Antibody Fv variants against a GK1464-like domain-containing protein

The target was a GK1464-like domain-containing protein: MDISSREEILNDLQRSFETYMNQFNLDDIGIYEEQGQGNTYYIGYTVKKDGRTYHIHTPYHQNEHGGFTSGKKEWTVEPDDPNKEDLSGYDDLESVLRDI

The starting Fv, numbered sequentially along each chain, was: VH: EVQLVQSGAEVKKPGSSVKVSCKASGYTFTIYNYHWVRQAPGQGLEWIGEINSDTNITNYNQKFKDRATLTVDKSTSTAYMELSSLRSEDTAVYYCARHSASRRPGLVEVIWGQGTLVTVSS VL: DIQMTQSPSSVSASVGDRVTITCKASQGVSNFLAWYQQKPGKSPKLLIYAFHYLGSGVPSRFSDSGSGTDFTLTISSLQPEDFATYFCQQFFLYPSTFGGGTKVEIK

The predicted pose of the binder on its target:
Amino acid sequence: MDISSREEILNDLQRSFETYMNQFNLDDIGIYEEQGQGNTYYIGYTVKKDGRTYHIHTPYHQNEHGGFTSGKKEWTVEPDDPNKEDLSGYDDLESVLRDI
Amino acid sequence: EVQLVQSGAEVKKPGSSVKVSCKASGYTFTIYNYHWVRQAPGQGLEWIGEINSDTNITNYNQKFKDRATLTVDKSTSTAYMELSSLRSEDTAVYYCARHSASRRPGLVEVIWGQGTLVTVSS
Amino acid sequence: DIQMTQSPSSVSASVGDRVTITCKASQGVSNFLAWYQQKPGKSPKLLIYAFHYLGSGVPSRFSDSGSGTDFTLTISSLQPEDFATYFCQQFFLYPSTFGGGTKVEIK
């Protein structure tokens, strides 16, 4: 089980911005980070495509030293439209980006 | 109404410690991170650290790591910042703040306490 | 540590003027940037949070642009209540750091 610092996770996500912007024709890309209950954090990307915003994330768990581990890698996409439901069960980020 | 109310101003001697309290009020069903920031007279803002109120996990600015201690009392919904080995350059207004972790429209909220002046004089 | 270089340090302006304040980060901070307004003797008030979200009750004359390292706060038509000091903050990496501030003064 790999332990990463928050800094390592965020820097790694940022390094992929240009690649994902170009490969999937995104209008904008940023990092999504939301604190859940307990030691759970949801981390990934916020993207804009064709006038719509999506929050794409996977759960991490923070240990007592501030490091993060991910469990089963499962990605969730949350449309920013409150009338649309979240979709889960994606094995990888690129599958999400292809579907939106 | 959600607000953060801090303890009153303090005058301290060099070498002593201060403990500033930050009491949350209103309905708080979601655990947040509480941040501590200080502002010396006529100067900018300096981040001291943060604490997760559910897990007690802390992150400190390394400048303060050996002197600052952040704690939370869940039963009173109060965050604390203790700074030891005080020096005159620690004279500042100390703020607590609660950050919303969400970036969705309408969910972004940063709540600041009113500030606590700590004066360190010989 | 990520250094936040804010400019100008002060600006003298009249009601109705357009005011532009910039922050430059020493490395990329993605969308993890906030803008605050602070009046003398008061705590900071959030104006704009990551991805251009206005804080609660913040008027639409406040807007931002930029990403990565170069960020701009704009007040499109300055009002009497806007005379204050403005700060940016990055919260991308620890320690979180602030710009040095920009004092907006009445001309």
């Amino acid at each position: 089980m790999d332990i990463s610092s928050r800094e390592e996770i965020l820097n790694d996500l940022q390094r992929s911005f240009e690649t994902y912007m170009n490969q999937f024709n995104l209008d904008d890309i940023g990092i999504y980070e939301e604190q859940g209950q307990g030691n759970t954090y949801y981390i990934g990307y916020t993207v804009k495509k064709d006038g719509r915003t999506y929050h794409i994330h996977t759960p991490y768990h923070q240990n007592e030293h501030g490091g993060f581990t991910s469990g089963k890698k499962e990605w969730t996409v949350e449309p920013d439209d409150p009338n649309k439901e979240d979709l889960s069960g994606y094995d990888d980020l690129e599958s999400v980006l292809r579907d939106i | 109404e959600v607000q953060l109310v801090q303890s009153g101003a303090e005058v301290k001697k060099p070498g002593s410690s201060v403990k500033v309290s930050c009491k949350a009020s209103g309905y708080t069903f979601t655990i947040y991170n509480y941040h501590w920031v200080r502002q010396a007279p006529g100067q900018g803002l300096e981040w001291i650290g943060e604490i997760n109120s559910d897990t007690n996990i802390t992150n400190y600015n390394q400048k303060f790591k050996d002197r600052a201690t952040l704690t939370v009392d869940k039963s009173t919904s109060t965050a604390y910042m203790e700074l030891s080995s005080l020096r005159s350059e620690d004279t500042a207004v100390y703020y607590c703040a609660r950050h919303s972790a969400s970036r969705r429209p309408g969910l972004v909220e940063v709540i600041w306490g009113q500030g606590t002046l700590v004066t360190v004089s010989s | 540590d990520i250094q936040m270089t804010q400019s100008p340090s002060s600006v003298s302006a009249s009601v109705g003027d357009r005011v532009t304040i910039t922050c430059k980060a020493s490395q990329g901070v993605s969308n993890f940037l906030a803008w605050y307004q602070q009046k003398p003797g008061k705590s900071p008030k959030l104006l704009i949070y990551a991805f251009h979200y206005l804080g609660s009750g913040v008027p639409s004359r406040f807007s931002d642009s930029g990403s990565g390292t170069d960020f701009t706060l704009t007040i499109s038509s300055l009002q009497p209540e806007d005379f204050a000091t403005y700060f940016c903050q990055q919260f991308f990496l620890y320690p979180s750091t602030f710009g040095g501030g920009t004092k907006v003064e009445i001309k």

None of these binders was made or assayed; all structures and binding effects were predicted.

The first candidate carried heavy-chain R103G, replacing a CDR-H3 arginine that only grazed target Tyr32 and Glu33. Against the parent, meaning the best design so far, predicted binding was about equivalent. Glycine lay at the edge of contact with target Tyr32 and His55, and the arginine had apparently contributed little. The parent was retained, as it was whenever a candidate did not surpass it.

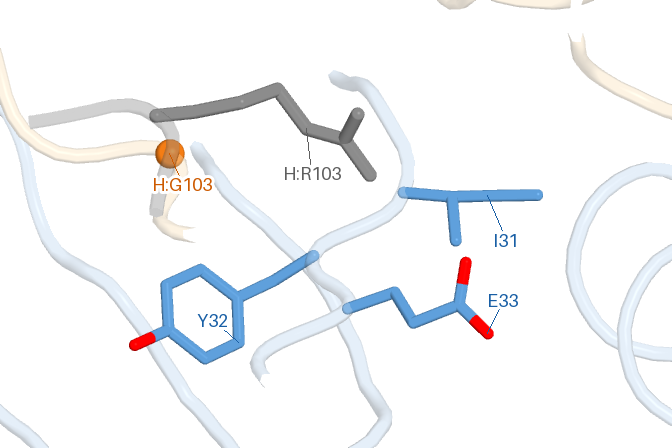
Heavy-chain R103G is shown with the old side chain gray, the new residue orange, and target Ile31, Tyr32 and Glu33 blue. The close-ups each come from a single predicted structure, whose polar contacts are dashed; the text counts only contacts that most of the models share.

Heavy-chain R103K exchanged the same lightly engaged arginine for lysine. This variant kept roughly the same computed affinity. Lysine rested against target Glu34, evidently to little net advantage.

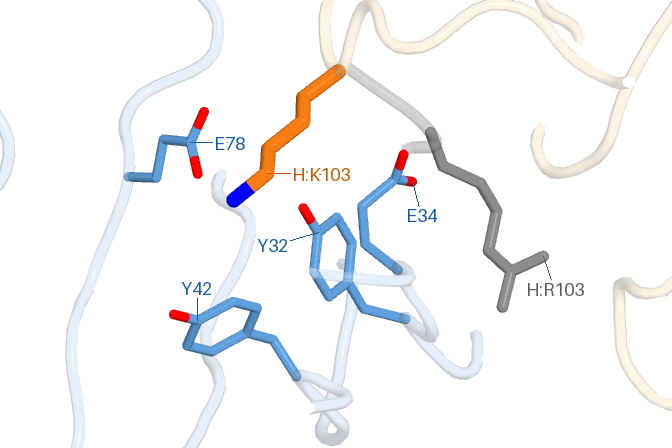
Heavy-chain R103K is shown near target Tyr32, Glu34 and Glu78, with the old binder laid onto the new pose.

Light-chain N31I replaced a CDR-L1 asparagine that lay against target Gly30 and hydrogen-bonded to the backbone of target Ile31. Set against the parent, its modelled binding was far inferior. No reliable pose emerged, but a branched hydrocarbon side chain cannot hydrogen-bond to a strand backbone, which may explain the loss.

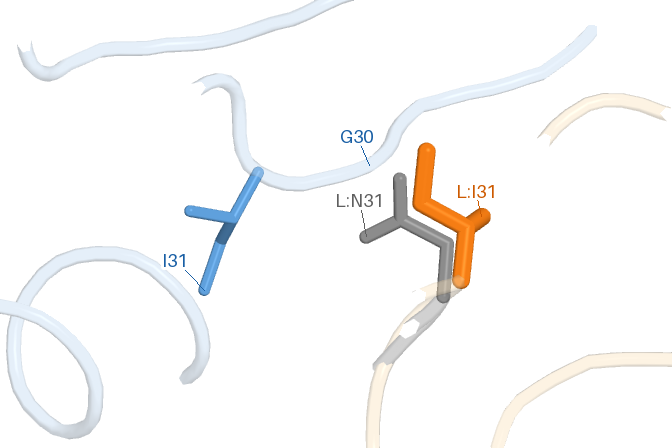
Light-chain N31I is shown with target Gly30 and Ile31.

Light-chain F51N removed a CDR-L2 ring that covered target strand residues Asp28, Ile29, Gly30, Thr46 and Lys48. The substitution was predicted to disfavor complex formation strongly. The variant could not be placed with confidence; presumably a small amide could not replace so broad a nonpolar surface.

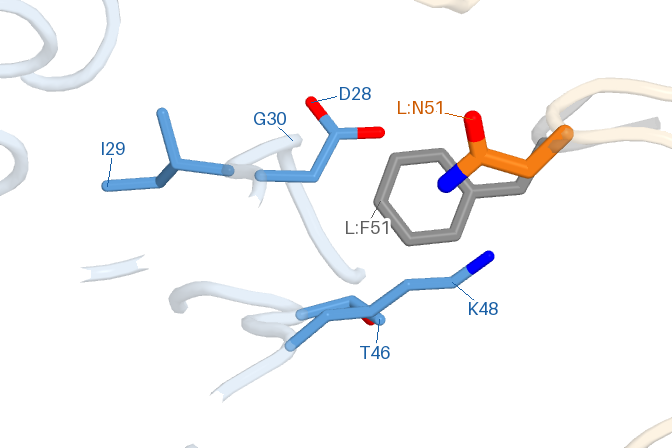
Light-chain F51N, laid onto the earlier design's pose, is shown with target Asp28, Ile29, Gly30, Thr46 and Lys48.

Heavy-chain T55I altered a CDR-H2 threonine that touched target loop residues Gly38 and Asn39. Binding was expected to be about on par with the parent. Isoleucine kept the contact with target Asn39, and the threonine hydroxyl seemed dispensable.

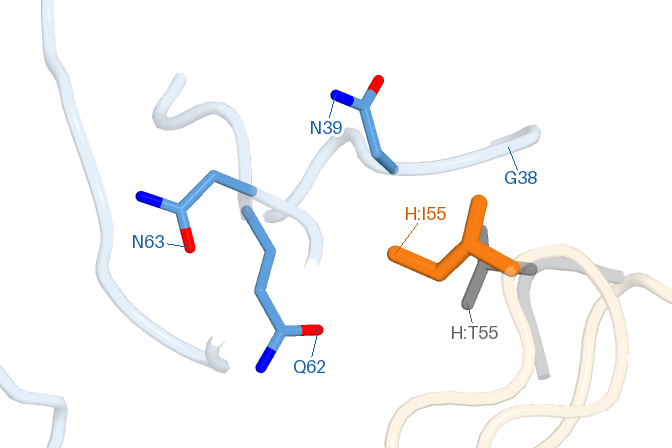
Heavy-chain T55I is shown with target Gly38, Asn39, Gln62 and Asn63.

Light-chain L93S replaced a CDR-L3 leucine that leaned on Glu7 in a target helix. Predicted affinity went up. Serine hydrogen-bonded to that glutamate, whose carboxylate probably preferred a hydroxyl to a hydrocarbon neighbor. Although light-chain Ser30 lost contact with target Phe17 and Ile31, this candidate became the parent.

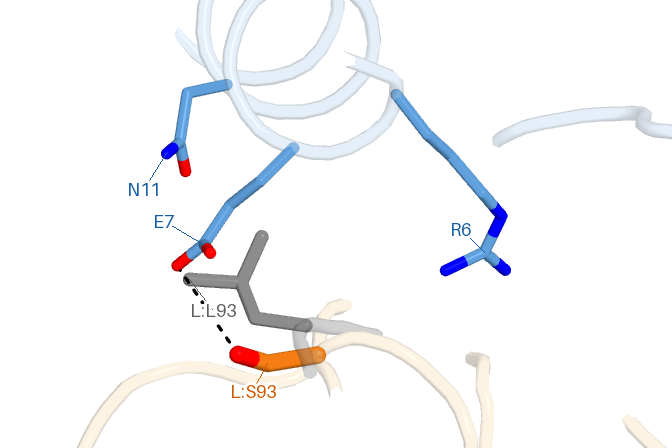
Light-chain L93S is shown with target Arg6, Glu7 and Asn11.

Heavy-chain R104S removed a CDR-H3 arginine that formed a salt bridge with target Glu78. Compared with the parent, computed binding was weaker. The binder adopted a different pose, in which serine only brushed target Ile31. The long, positive side chain had probably helped to orient the Fv.

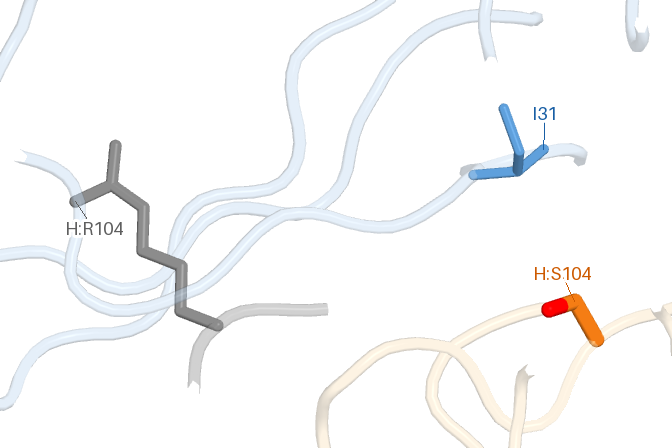
Heavy-chain R104S is shown near target Ile31, with the old binder laid onto the new pose.

Light-chain N31S shortened the asparagine that met target Gly30 and the backbone of target Ile31. The variant lost predicted affinity. Serine preserved the hydrogen bond but not the contact with target Gly30. Together with the larger loss for isoleucine, this suggested that the site rewarded both hydrogen bonding and a close fit.

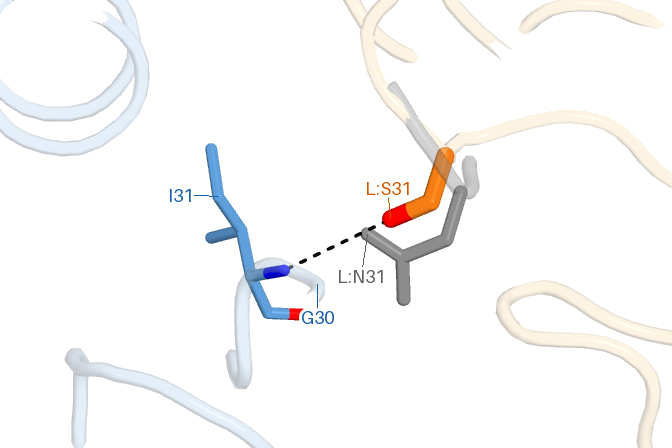
Light-chain N31S is shown with target Gly30 and Ile31.

Heavy-chain N33Y enlarged a CDR-H1 residue that hydrogen-bonded to target Gln35. Its modelled binding was scarcely distinguishable from the parent's. Tyrosine hydrogen-bonded to target Gln35 and Tyr41, and heavy-chain Ile31 also reached that glutamine. Heavy-chain Arg103 gained a salt bridge with target Glu33 but approached the like charge of target Arg6, while heavy-chain Asp54 and Thr55 let go of target Gly38. Gains and losses apparently cancelled.

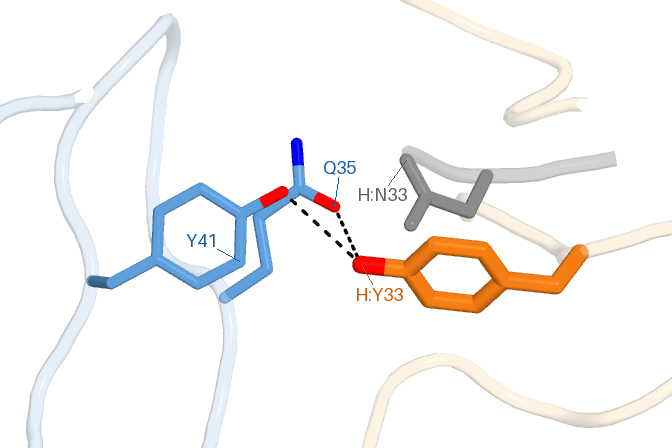
Heavy-chain N33Y is shown with target Gln35 and Tyr41.

Light-chain S30I changed a CDR-L1 serine that touched target Gln14 and hydrogen-bonded to it through its own backbone. The substitution was predicted to favor complex formation. Isoleucine settled among target Leu10, Gln14, Phe17 and Ile31, probably burying a largely nonpolar patch between helix and strand. Nearby, light-chain Phe92 traded contact with target Asn11 for target Glu7. The substitution joined L93S in the parent.

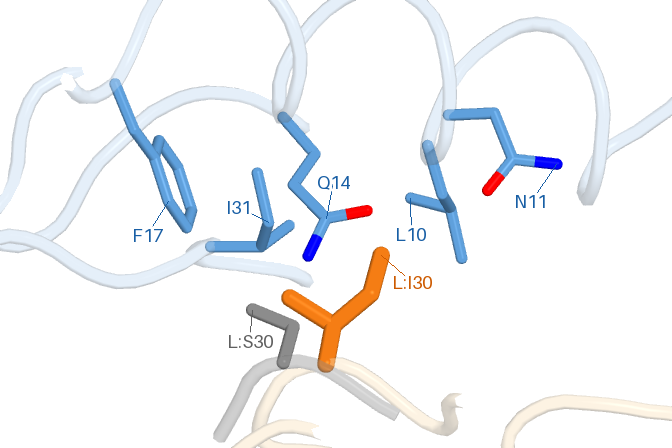
Light-chain S30I is shown with target Leu10, Gln14, Phe17 and Ile31.

Light-chain F32Y added a hydroxyl to a CDR-L1 ring seated against target Leu10, Ile31 and Glu33. The variant was expected to bind more weakly than the parent. Tyrosine kept those contacts and hydrogen-bonded to target Glu33, but heavy-chain Pro105 parted from target Asp80. The new bond may not have repaid that loss and the cost of stripping water from the hydroxyl.

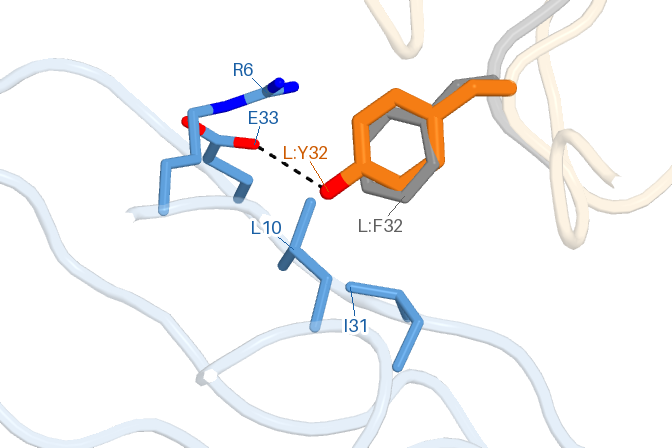
Light-chain F32Y is shown with target Arg6, Leu10, Ile31 and Glu33.

Light-chain I30P replaced the isoleucine lodged among target Leu10, Gln14, Phe17 and Ile31. Computed affinity fell sharply. Proline kept all but the leucine contact; elsewhere, heavy-chain Thr55, heavy-chain Arg103 and light-chain Phe92 lost their packing against target Gly38, Tyr32 and Glu7, respectively. Its constrained backbone may have disturbed the fit well beyond its own site.

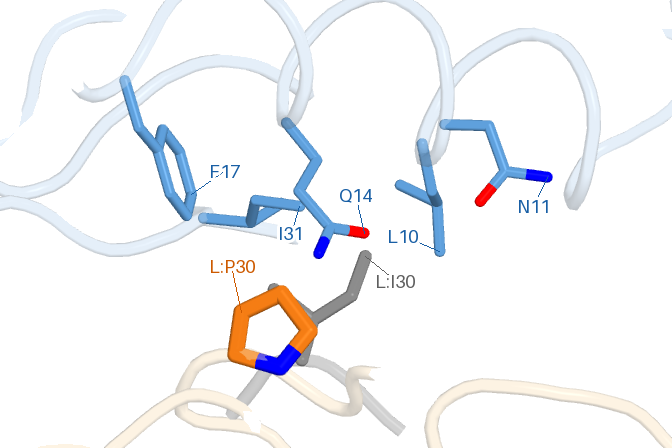
Light-chain I30P is shown with target Leu10, Gln14, Phe17 and Ile31.

Light-chain S93E replaced the serine that hydrogen-bonded to target Glu7. Relative to the parent, predicted binding was weaker. The new glutamate touched the target's glutamate without that bond, and the neighboring negative charges probably repelled each other.

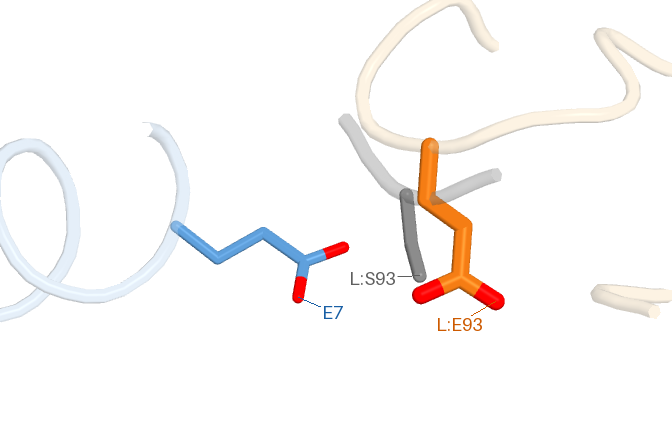
Light-chain S93E is shown with target Glu7.

Light-chain F92Q changed a CDR-L3 residue whose ring lay against target Glu7 and Leu10 and whose backbone hydrogen-bonded to target Arg6. The variant suffered a large loss of modelled affinity. Glutamine retained only the backbone bond, implying that the ring's coverage of the helix was important.

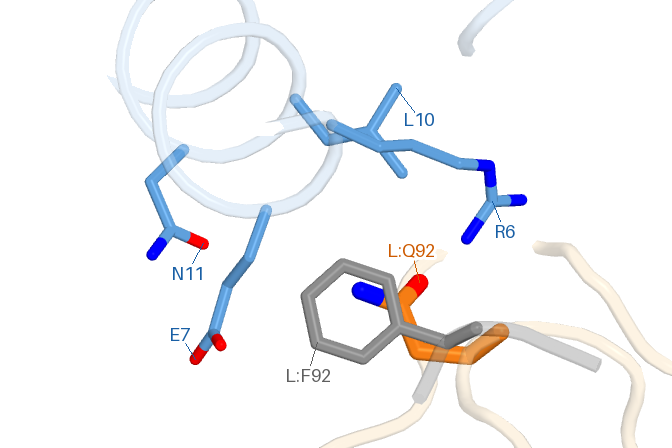
Light-chain F92Q is shown with target Arg6, Glu7, Leu10 and Asn11.

Heavy-chain R103Y replaced an arginine that, in this parent, contacted target Tyr32 and hydrogen-bonded to the backbone of target Glu33. Set beside the parent, its computed binding was much the same. Tyrosine kept only the contact with target Tyr32. As with glycine and lysine, side-chain identity seemed to matter little here.

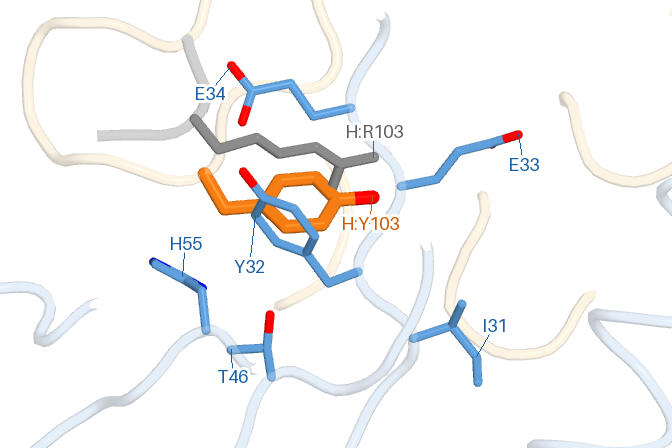
Heavy-chain R103Y is shown with target Tyr32, Glu33, Glu34 and His55.

Heavy-chain H99K changed a CDR-H3 histidine that had no persistent contact with the target. The substitution was predicted to promote complex formation. Lysine made a salt bridge with target Glu34, probably because it offered more reach and a more dependable positive charge than histidine. This candidate became the parent.

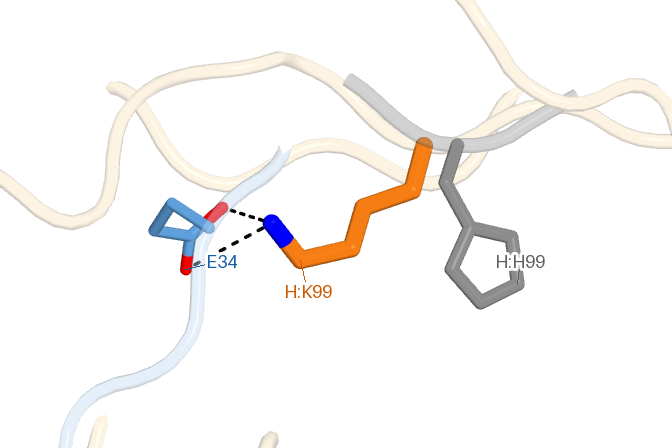
Heavy-chain H99K is shown with target Glu34.

Light-chain I30Q replaced the isoleucine adjoining target Leu10, Gln14, Phe17 and Ile31. The variant was expected to bind far more weakly than the parent. Glutamine hydrogen-bonded to target Asn11, Gln14 and the Leu10 backbone and still lay along the helix, but it no longer touched target Phe17 or Ile31. Polar bonds apparently could not compensate for the lost nonpolar burial.

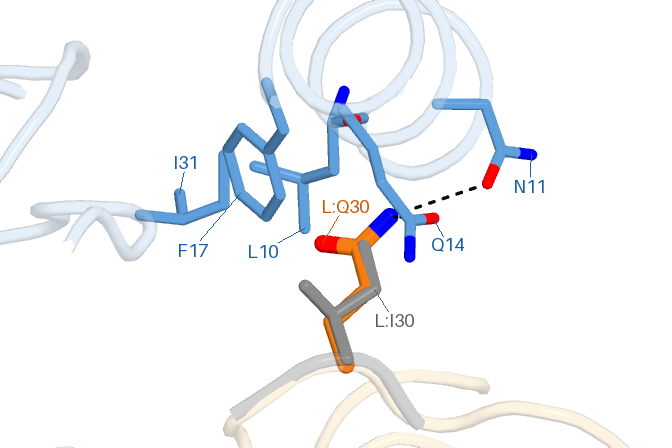
Light-chain I30Q is shown with target Leu10, Asn11, Gln14, Phe17 and Ile31.

The best design combined light-chain S30I+L93S with heavy-chain H99K. It was predicted to bind far better than the starting Fv, through a confidently modelled interface.

Its sequence was: VH: EVQLVQSGAEVKKPGSSVKVSCKASGYTFTIYNYHWVRQAPGQGLEWIGEINSDTNITNYNQKFKDRATLTVDKSTSTAYMELSSLRSEDTAVYYCARKSASRRPGLVEVIWGQGTLVTVSS VL: DIQMTQSPSSVSASVGDRVTITCKASQGVINFLAWYQQKPGKSPKLLIYAFHYLGSGVPSRFSDSGSGTDFTLTISSLQPEDFATYFCQQFFSYPSTFGGGTKVEIK

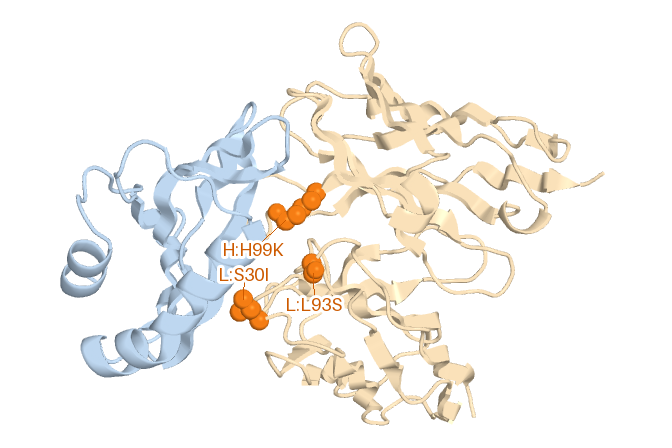
The final complex is shown with the target pale blue, the binder pale orange, and side chains that differ from the start as orange spheres.

Overall, the predictions favored a light chain that covered the target's helix and adjoining strands with nonpolar side chains: isoleucine at position 30 and phenylalanine at 32, 51 and 92. Among these, they favored well-matched polar groups, with light-chain Asn31 meeting the backbone of target Ile31 and light-chain Ser93 meeting target Glu7. In the heavy chain they favored long, positive side chains facing target acids: Lys99 paired with target Glu34, and Arg104 with target Glu78 or, in the final model, Asp86. Heavy-chain positions 33, 55 and 103 tolerated the substitutions tried.

The predictions argued against replacing the nonpolar residues at light-chain 30, 51 or 92 with amides, and against proline at light-chain 30, isoleucine or serine at 31, tyrosine at 32, a negative charge at 93, and serine at heavy-chain 104. An added hydrogen bond did not by itself ensure better predicted binding, least of all when it came at the expense of nonpolar packing.